Client: The target is virginiamycin A acetyltransferase: MNIPDKNTLFPLANYDRLCFLKNIIKNPNIYVGDYTYYDNFEDVANFEKNVKYHFDFICDQLIIGKFCMIASGVTFIMNGANHLSNSISAYPFAIFGKDWQHAMNGKTYPTKGNTVVVNYVWIGYNATIMPGVTIGDGTIIASNATVTKDVPPYTIAISHNGRLI

The starting minibinder is: SIFKLGDRRVQVVEESPGKYRVFILDKDGNPVPGSPLALQLFLAFNSAKGDPEIVETVKRIAESSKSAQEFNRKYARYAKENGYDDFLDS

Predicted structure:
Amino acid sequence: MNIPDKNTLFPLANYDRLCFLKNIIKNPNIYVGDYTYYDNFEDVANFEKNVKYHFDFICDQLIIGKFCMIASGVTFIMNGANHLSNSISAYPFAIFGKDWQHAMNGKTYPTKGNTVVVNYVWIGYNATIMPGVTIGDGTIIASNATVTKDVPPYTIAISHNGRLI
Amino acid sequence: SIFKLGDRRVQVVEESPGKYRVFILDKDGNPVPGSPLALQLFLAFNSAKGDPEIVETVKRIAESSKSAQEFNRKYARYAKENGYDDFLDS
Repeated sequence: MNIPDKNTLFPLANYDRLCFLKNIIKNPNIYVGDYTYYDNFEDVANFEKNVKYHFDFICDQLIIGKFCMIASGVTFIMNGANHLSNSISAYPFAIFGKDWQHAMNGKTYPTKGNTVVVNYVWIGYNATIMPGVTIGDGTIIASNATVTKDVPPYTIAISHNGRLI
Repeated sequence: SIFKLGDRRVQVVEESPGKYRVFILDKDGNPVPGSPLALQLFLAFNSAKGDPEIVETVKRIAESSKSAQEFNRKYARYAKENGYDDFLDS
């Protein structure tokens, strides 16, 4: 019978599918605000496995605010997925892996900036968040949506045939 | 007290002054375990810290909502407009 401490891992008794997300984050480039929860059908520890192409040498940040709800299957695509500018366009960054610095030979890796989810955002089942977008306060991202550009606050972003409107 | 949020029956109990428990009830009146909606409402009601005007407003927002997502969006706007976004941190 307690007000959940923001440092509690599993705030619902006997329900370990839902956690306060900040308390499982290990990557120093992922920031999560208090009381944001993550629900995962299998294991909440899988959150960071769903942050794709997030490479240390790029150092881009995923920033998630307070009181957000993140559903199962949500994927964040970080800047490691971007195509190289001024180079051979057939090579996505992910092919190089940890050899990126050698392959780039001093060139700057293309980035769309940090990904920001502000406060009170609901991200529905299986949604995909592309690199460098900002999702404003109180926004609902529908299940299966793909977010390719910034979403204003208090908006309902729906997918039509896998496109964000 | 008991009210509806969309198709869900919600029970809110003031356990002590300004401290609330929230349950989502099934068709037989039994609490549904592991309810993310209950957690969402629990955080909202307890963020009121016993202010009866805020508690009534949270209840009104919940009663006017058709889904957990709609409640979240309406509550987020209310909380931002009234400066409650740091409420649980203080």

Consultant: Every structure and every change in binding discussed here comes from computation, not from measurement.

Client: What does R77L do to the binder?

Consultant: Predicted binding is essentially unchanged. Arg77, in the binder's third helix, rests against the target's Tyr154, and leucine does the same. That suggests the contact needs only a stretch of hydrocarbon, with little help from the positive charge. The starting design remains the incumbent.

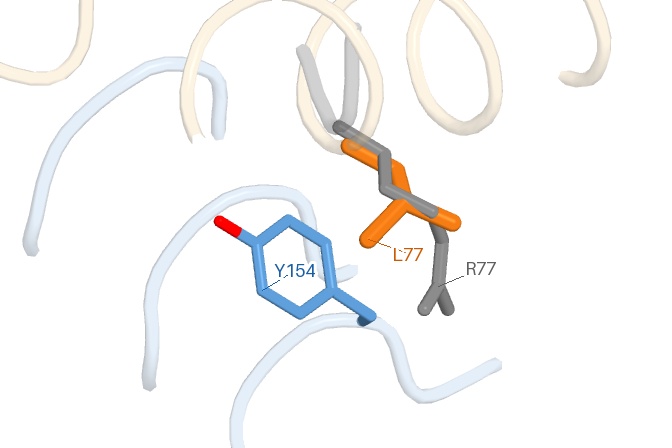
R77L beside the target's Tyr154, with the old side chain in gray, the new one in orange and target residues in blue. Only one of the repeated predictions is pictured each time, with dashes for its possible hydrogen bonds; the text counts only contacts that most of the models share.

Client: And R73F, in the same helix?

Consultant: Predicted affinity rises. Arg73 lies against the target's Ile140, Tyr154 and Ile156, and phenylalanine meets the same residues. This patch is largely hydrophobic, so a nonpolar ring probably suits it better than a charged group that is costly to pull out of water. The Phe73 variant becomes the incumbent.

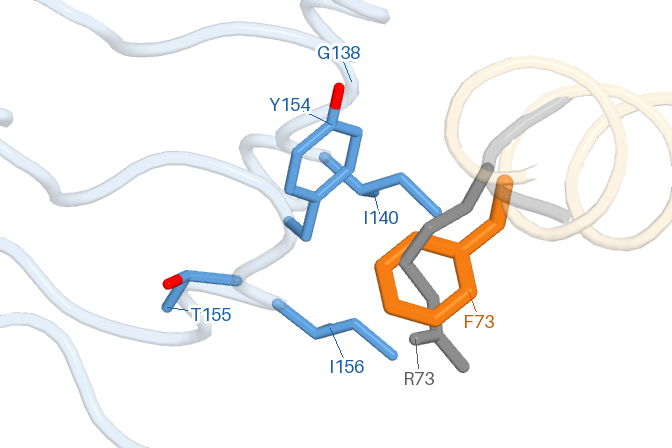
R73F among the target's Ile140, Tyr154 and Ile156.

Client: What about F42Y+F73R?

Consultant: This variant is less likely to bind, by the model. In the binder's first helix, Phe42 contacts the target's Ile3 and Pro4, whereas tyrosine keeps only Pro4. Arginine returns to the hydrophobic patch, and the binder's Asn72 loses contact with the target's Trp122. Undoing R73F presumably costs something, so the tyrosine's own effect is uncertain. The incumbent stays.

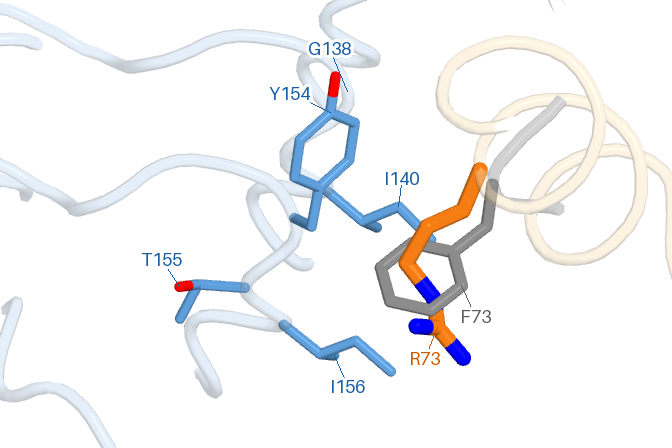
F73R with the target's Ile140, Tyr154 and Ile156.

Client: How does S35H fare?

Consultant: Predicted binding is reduced, so Ser35 stays. It sits in a binder loop and only grazes the target's Leu12, as does histidine. The contacts don't explain the decline.

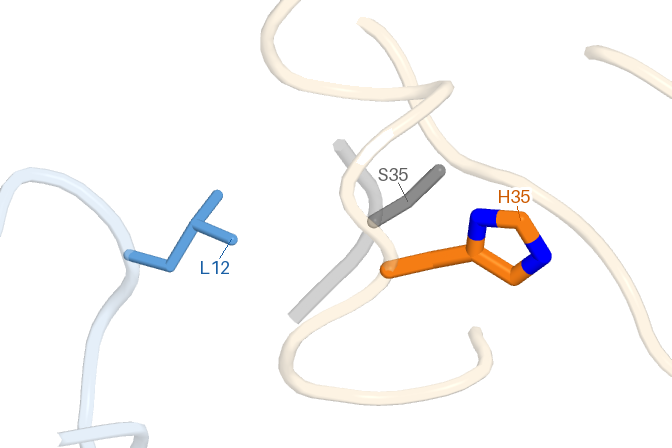
S35H near the target's Leu12.

Client: What comes of F73S+D85E?

Consultant: Predicted affinity falls. Serine hydrogen-bonds to the backbone of the target's Gly138 and still touches Ile140, but gives up Tyr154 and Ile156. In a binder loop, Asp85 lies near the like-charged target residue Asp137, while glutamate just brushes the target's Phe67 and Tyr120. The binder's Asn72 again loses the target's Trp122. Lost hydrophobic coverage may outweigh any relief from repulsion, though the substitutions can't be separated. Neither is kept.

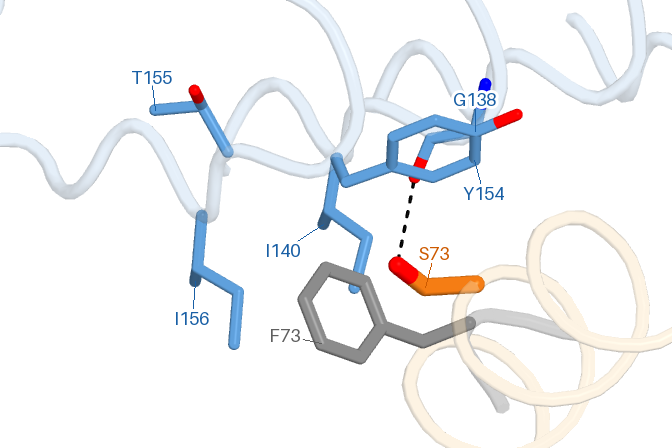
F73S with the target's Gly138, Ile140, Tyr154 and Ile156.

Client: And F73H by itself?

Consultant: The model makes binding less likely. Histidine keeps the target's Ile140, Tyr154 and Ile156 and adds a hydrogen bond to the Gly138 backbone. Farther off, the binder's Leu88 leaves the target's Phe67, and the binder's Asp89 loses its salt bridge to the target's Lys66. I infer that the hydrogen bond doesn't repay placing a smaller, more polar ring on this patch, though the distant losses may also matter. Phe73 stays.

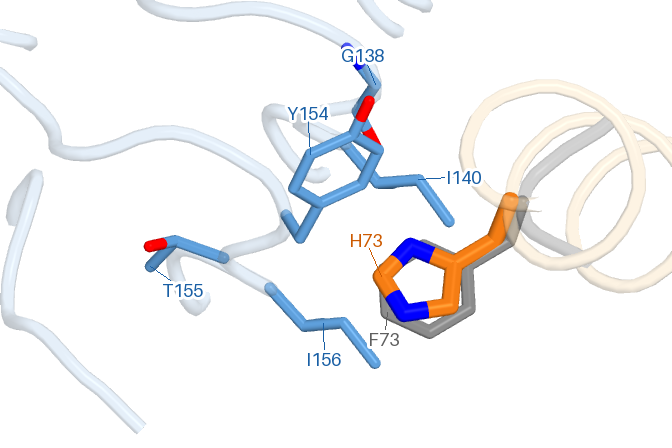
F73H with the target's Gly138, Ile140, Tyr154 and Ile156.

Client: What happens with K80R+D89N?

Consultant: Predicted binding is reduced. Lys80, in the binder's third helix, forms a salt bridge with the target's Asp137 and touches Tyr154; arginine retains only Tyr154. Near the binder's C-terminus, Asn89 replaces Asp89's salt bridge to the target's Lys66 with a hydrogen bond involving backbone. Either lost charge pair could be responsible, and arginine's positive charge evidently doesn't guarantee lysine's geometry. The incumbent stands.

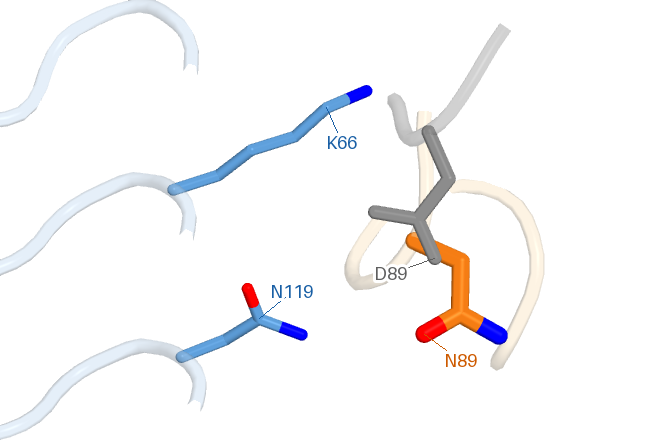
D89N near the target's Lys66 and Asn119.

Client: What about A76M+S90Q?

Consultant: Predicted affinity falls sharply, and the model can no longer place the binder reliably. Ala76, in the third helix, sits against the target's Tyr120, while the binder's terminal Ser90 has no lasting contact. Methionine may be too bulky for the space alanine fills, but with two substitutions and no dependable structure, that is only an inference. Both are dropped.

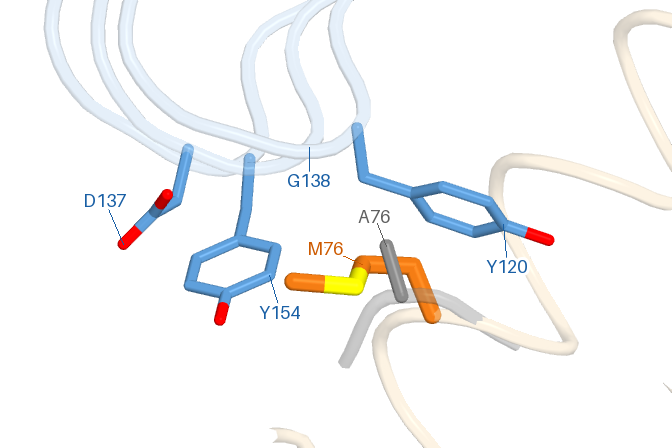
A76M with the target's Tyr120, Asp137, Gly138 and Tyr154.

Client: How does Q69A compare?

Consultant: It leaves predicted binding about where it was. Gln69, in the binder's third helix, touches the target's Trp122 and Ile140, and alanine keeps only Trp122. The outer part of the glutamine therefore seems to contribute little. The incumbent keeps Gln69.

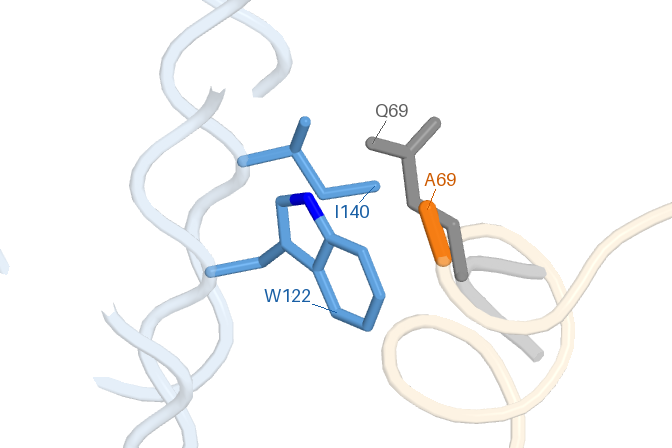
Q69A beside the target's Trp122 and Ile140.

Client: And F42I+L88V?

Consultant: Predicted binding is improved. Where Phe42 meets the target's Ile3 and Pro4, isoleucine meets Met1, Asn2 and Ile3. In the binder's third strand, Arg21 gains contact with the target's Met1 and Asn2, and Val22 forms a backbone-to-backbone hydrogen bond with Met1. Valine at 88, meanwhile, gives up leucine's contact with the target's Phe67. The smaller residue at 42 may let the target's N-terminus settle against the binder, although neither substitution is isolated. Both enter the incumbent.

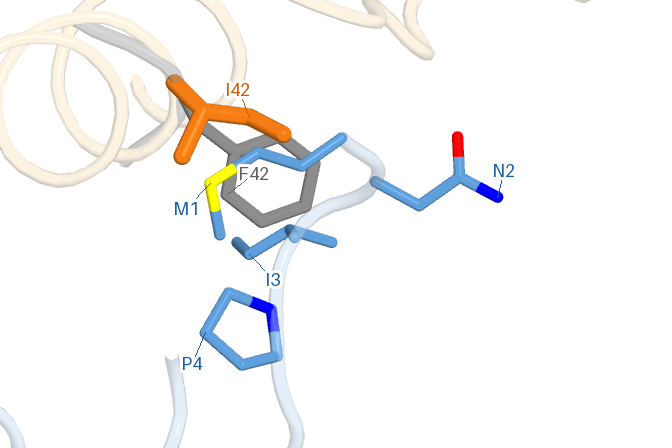
F42I with the target's Met1, Asn2, Ile3 and Pro4.

Client: What does Y20F+R77M do?

Consultant: By the model, this variant is less likely to bind. Tyr20, in the binder's third strand, skims the target's Met1, Asn2 and Ile3; phenylalanine skims only the first two. Met77 keeps arginine's contact with the target's Tyr154. The binder's Ile42 loses the target's Asn2, yet other contacts appear, including a salt bridge from the binder's Asp86 to the target's Lys66. These mixed changes offer no clear explanation, and the incumbent holds.

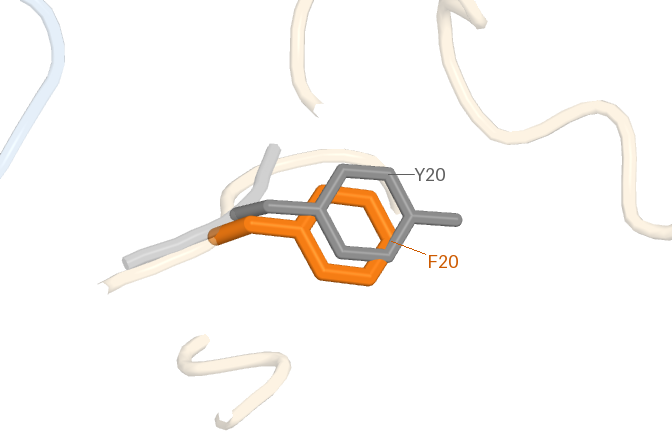
Y20F, with no target residue close enough to be drawn.

Client: How about L43M+F73Q?

Consultant: Predicted affinity falls. Leu43, in the binder's first helix, contacts the target's Ile3, Tyr35 and Phe67; methionine trades Ile3 for Phe20 and Tyr37. Gln73 hydrogen-bonds to the target backbone at Gly138 and Thr155 and keeps Ile140 and Tyr154, but loses Ile156. This fits a preference for a nonpolar ring at 73, though methionine may share responsibility. Neither carries forward.

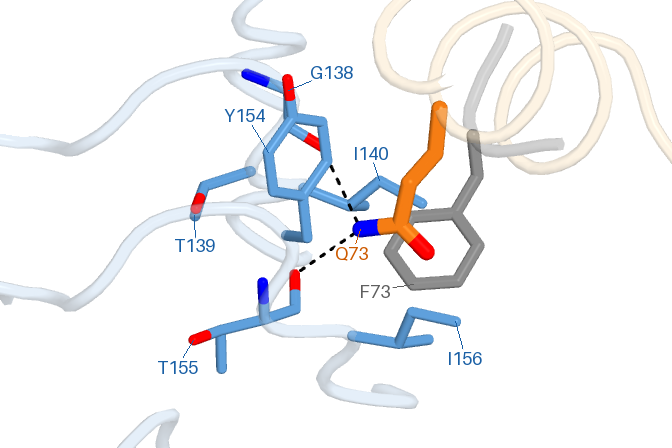
F73Q with the target's Gly138, Ile140, Tyr154, Thr155 and Ile156.

Client: And I42N+R77H?

Consultant: Predicted binding is reduced. Asparagine exchanges isoleucine's close fit against the target's Met1, Asn2 and Ile3 for glancing contact with Asn2, Ile3 and Pro4. The binder's Val22 loses its hydrogen bond to Met1, and its Leu43 slips from Ile3 to Pro4. His77 still touches the target's Tyr154. A polar residue at 42 plausibly loosens the target's N-terminus, but histidine can't be excluded as a cause. The incumbent stays.

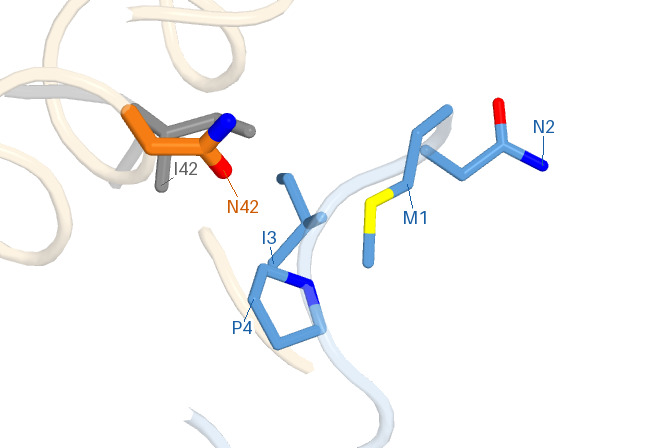
I42N with the target's Met1, Asn2, Ile3 and Pro4.

Client: What comes of F73S+V88L?

Consultant: The model rates binding as less likely. Serine again bonds to the target's Gly138 backbone and touches Ile140, leaving Tyr154, Thr155 and Ile156. Leucine at 88 reaches the target's Ile3, Tyr35 and Phe67, where valine has no stable contact. Whatever that adds, it apparently can't offset losing the ring. Phe73 and Val88 remain.

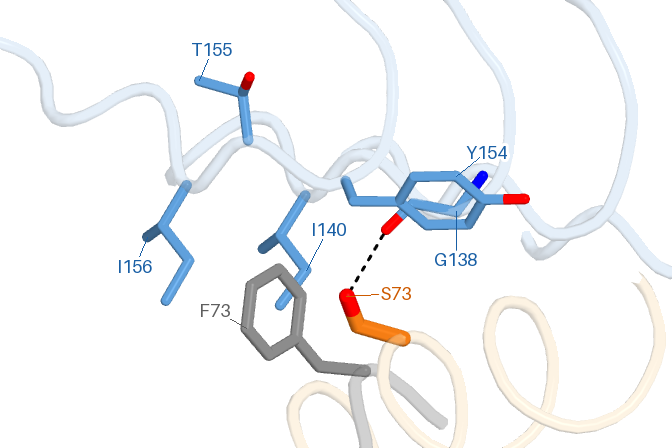
F73S with the target's Ile140, Tyr154, Thr155 and Ile156.

Client: What about Q40I?

Consultant: Predicted affinity rises. Gln40, in the binder's first helix, makes only light contact with the target's Tyr37, Met69 and Trp122. Isoleucine nestles against Tyr37 and Trp122, although the neighbouring binder residue Leu39 loses Tyr37. A branched hydrocarbon probably complements these aromatic rings better than a flexible amide does. Ile40 joins the incumbent.

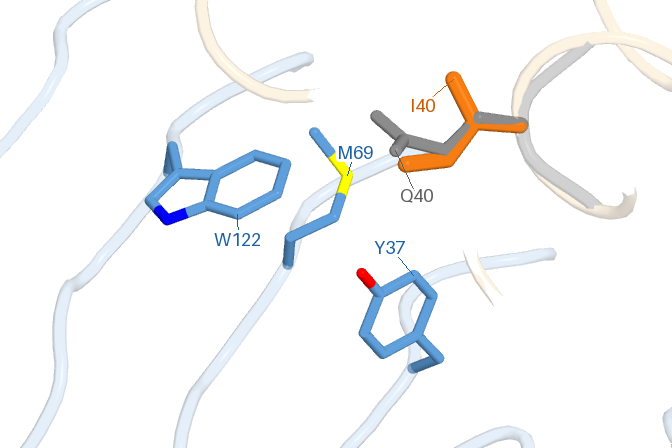
Q40I with the target's Tyr37, Met69 and Trp122.

Client: How does V22L+N46S fare?

Consultant: This variant is more likely to bind, by the model. Leu22 preserves valine's backbone hydrogen bond with the target's Met1, and Ser46, in the first helix, preserves asparagine's contact with the target's Ile3. The new contacts lie elsewhere: the binder's Glu15 and the backbone of its Tyr20 both hydrogen-bond to the target's Asn2. The pair may seat the target's N-terminus better, though neither substitution can be credited alone. It becomes the incumbent.

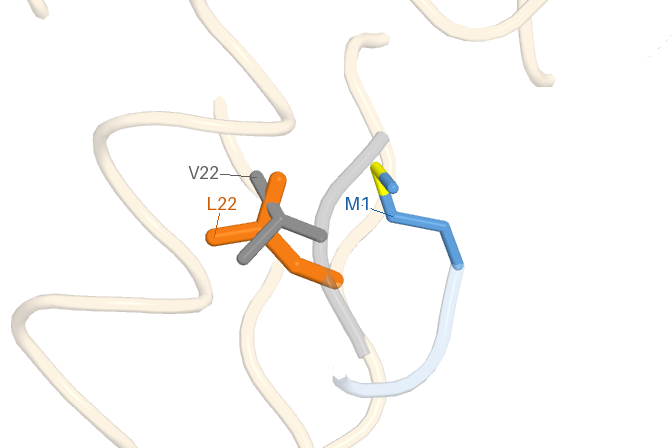
V22L beside the target's Met1.

Client: And L22A+P36S?

Consultant: Predicted binding is greatly reduced, and the binder shifts on the target. Ala22 loses the backbone bond to the target's Met1. Pro36, in the first helix, lies against the target's Leu12, Tyr15 and Leu18, whereas serine only brushes Leu18, Tyr37, Met69 and Trp122. The binder's Leu39 picks up Leu12 and Leu18, but the hydrogen bonds from Glu15 and Tyr20 to the target's Asn2 vanish. Either substitution, by removing nonpolar bulk, could have unseated the interface. Both are dropped.

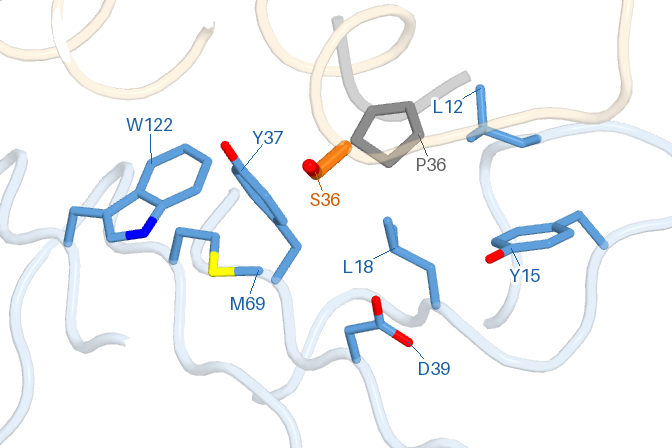
P36S with the target's Leu12, Tyr15, Leu18, Tyr37, Met69 and Trp122.

Client: Which design is best overall?

Consultant: The one carrying V22L+Q40I+F42I+N46S+R73F+L88V. Its predicted binding is far better than the start's, and its interface is modelled with confidence. Its sequence is: SIFKLGDRRVQVVEESPGKYRLFILDKDGNPVPGSPLALILILAFSSAKGDPEIVETVKRIAESSKSAQEFNFKYARYAKENGYDDFVDS

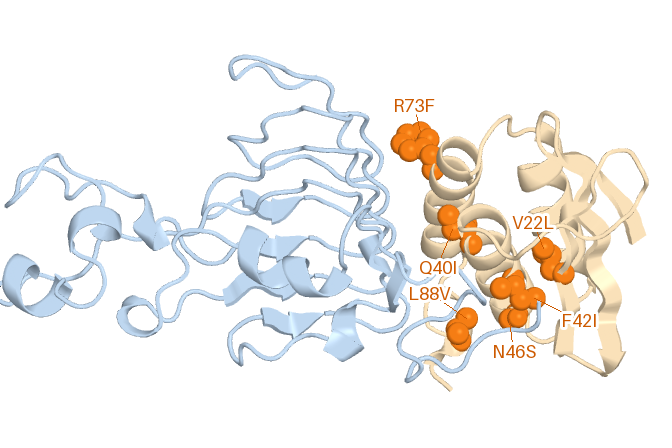
The final complex, with the target in pale blue, the binder in pale orange and side chains that differ from the start as orange spheres.

Client: What does this target want from a binder?

Consultant: The predictions favor nonpolar side chains on its hydrophobic patches. The clearest cases, each isolated by a single substitution, are binder Phe73 against the target's Ile140, Tyr154 and Ile156, and binder Ile40 against its Tyr37 and Trp122.

They also favor cradling the target's N-terminus, with Ile42, Leu43 and Ser46 alongside it and hydrogen bonds from Glu15 and the backbones of Tyr20 and Leu22. Variants with paired substitutions suggest keeping Pro36 against the target's Leu12, Tyr15 and Leu18, a small residue at 76 against its Tyr120, and Lys80 opposite its Asp137. Binder positions 69 and 77 look more forgiving, accepting alanine and leucine respectively.

The predictions argue against polar or charged residues at 73, even those that gain hydrogen bonds, and against histidine at 35. More tentatively, they disfavor polar residues at 42, added bulk at 76, and trimming 22 and 36 together.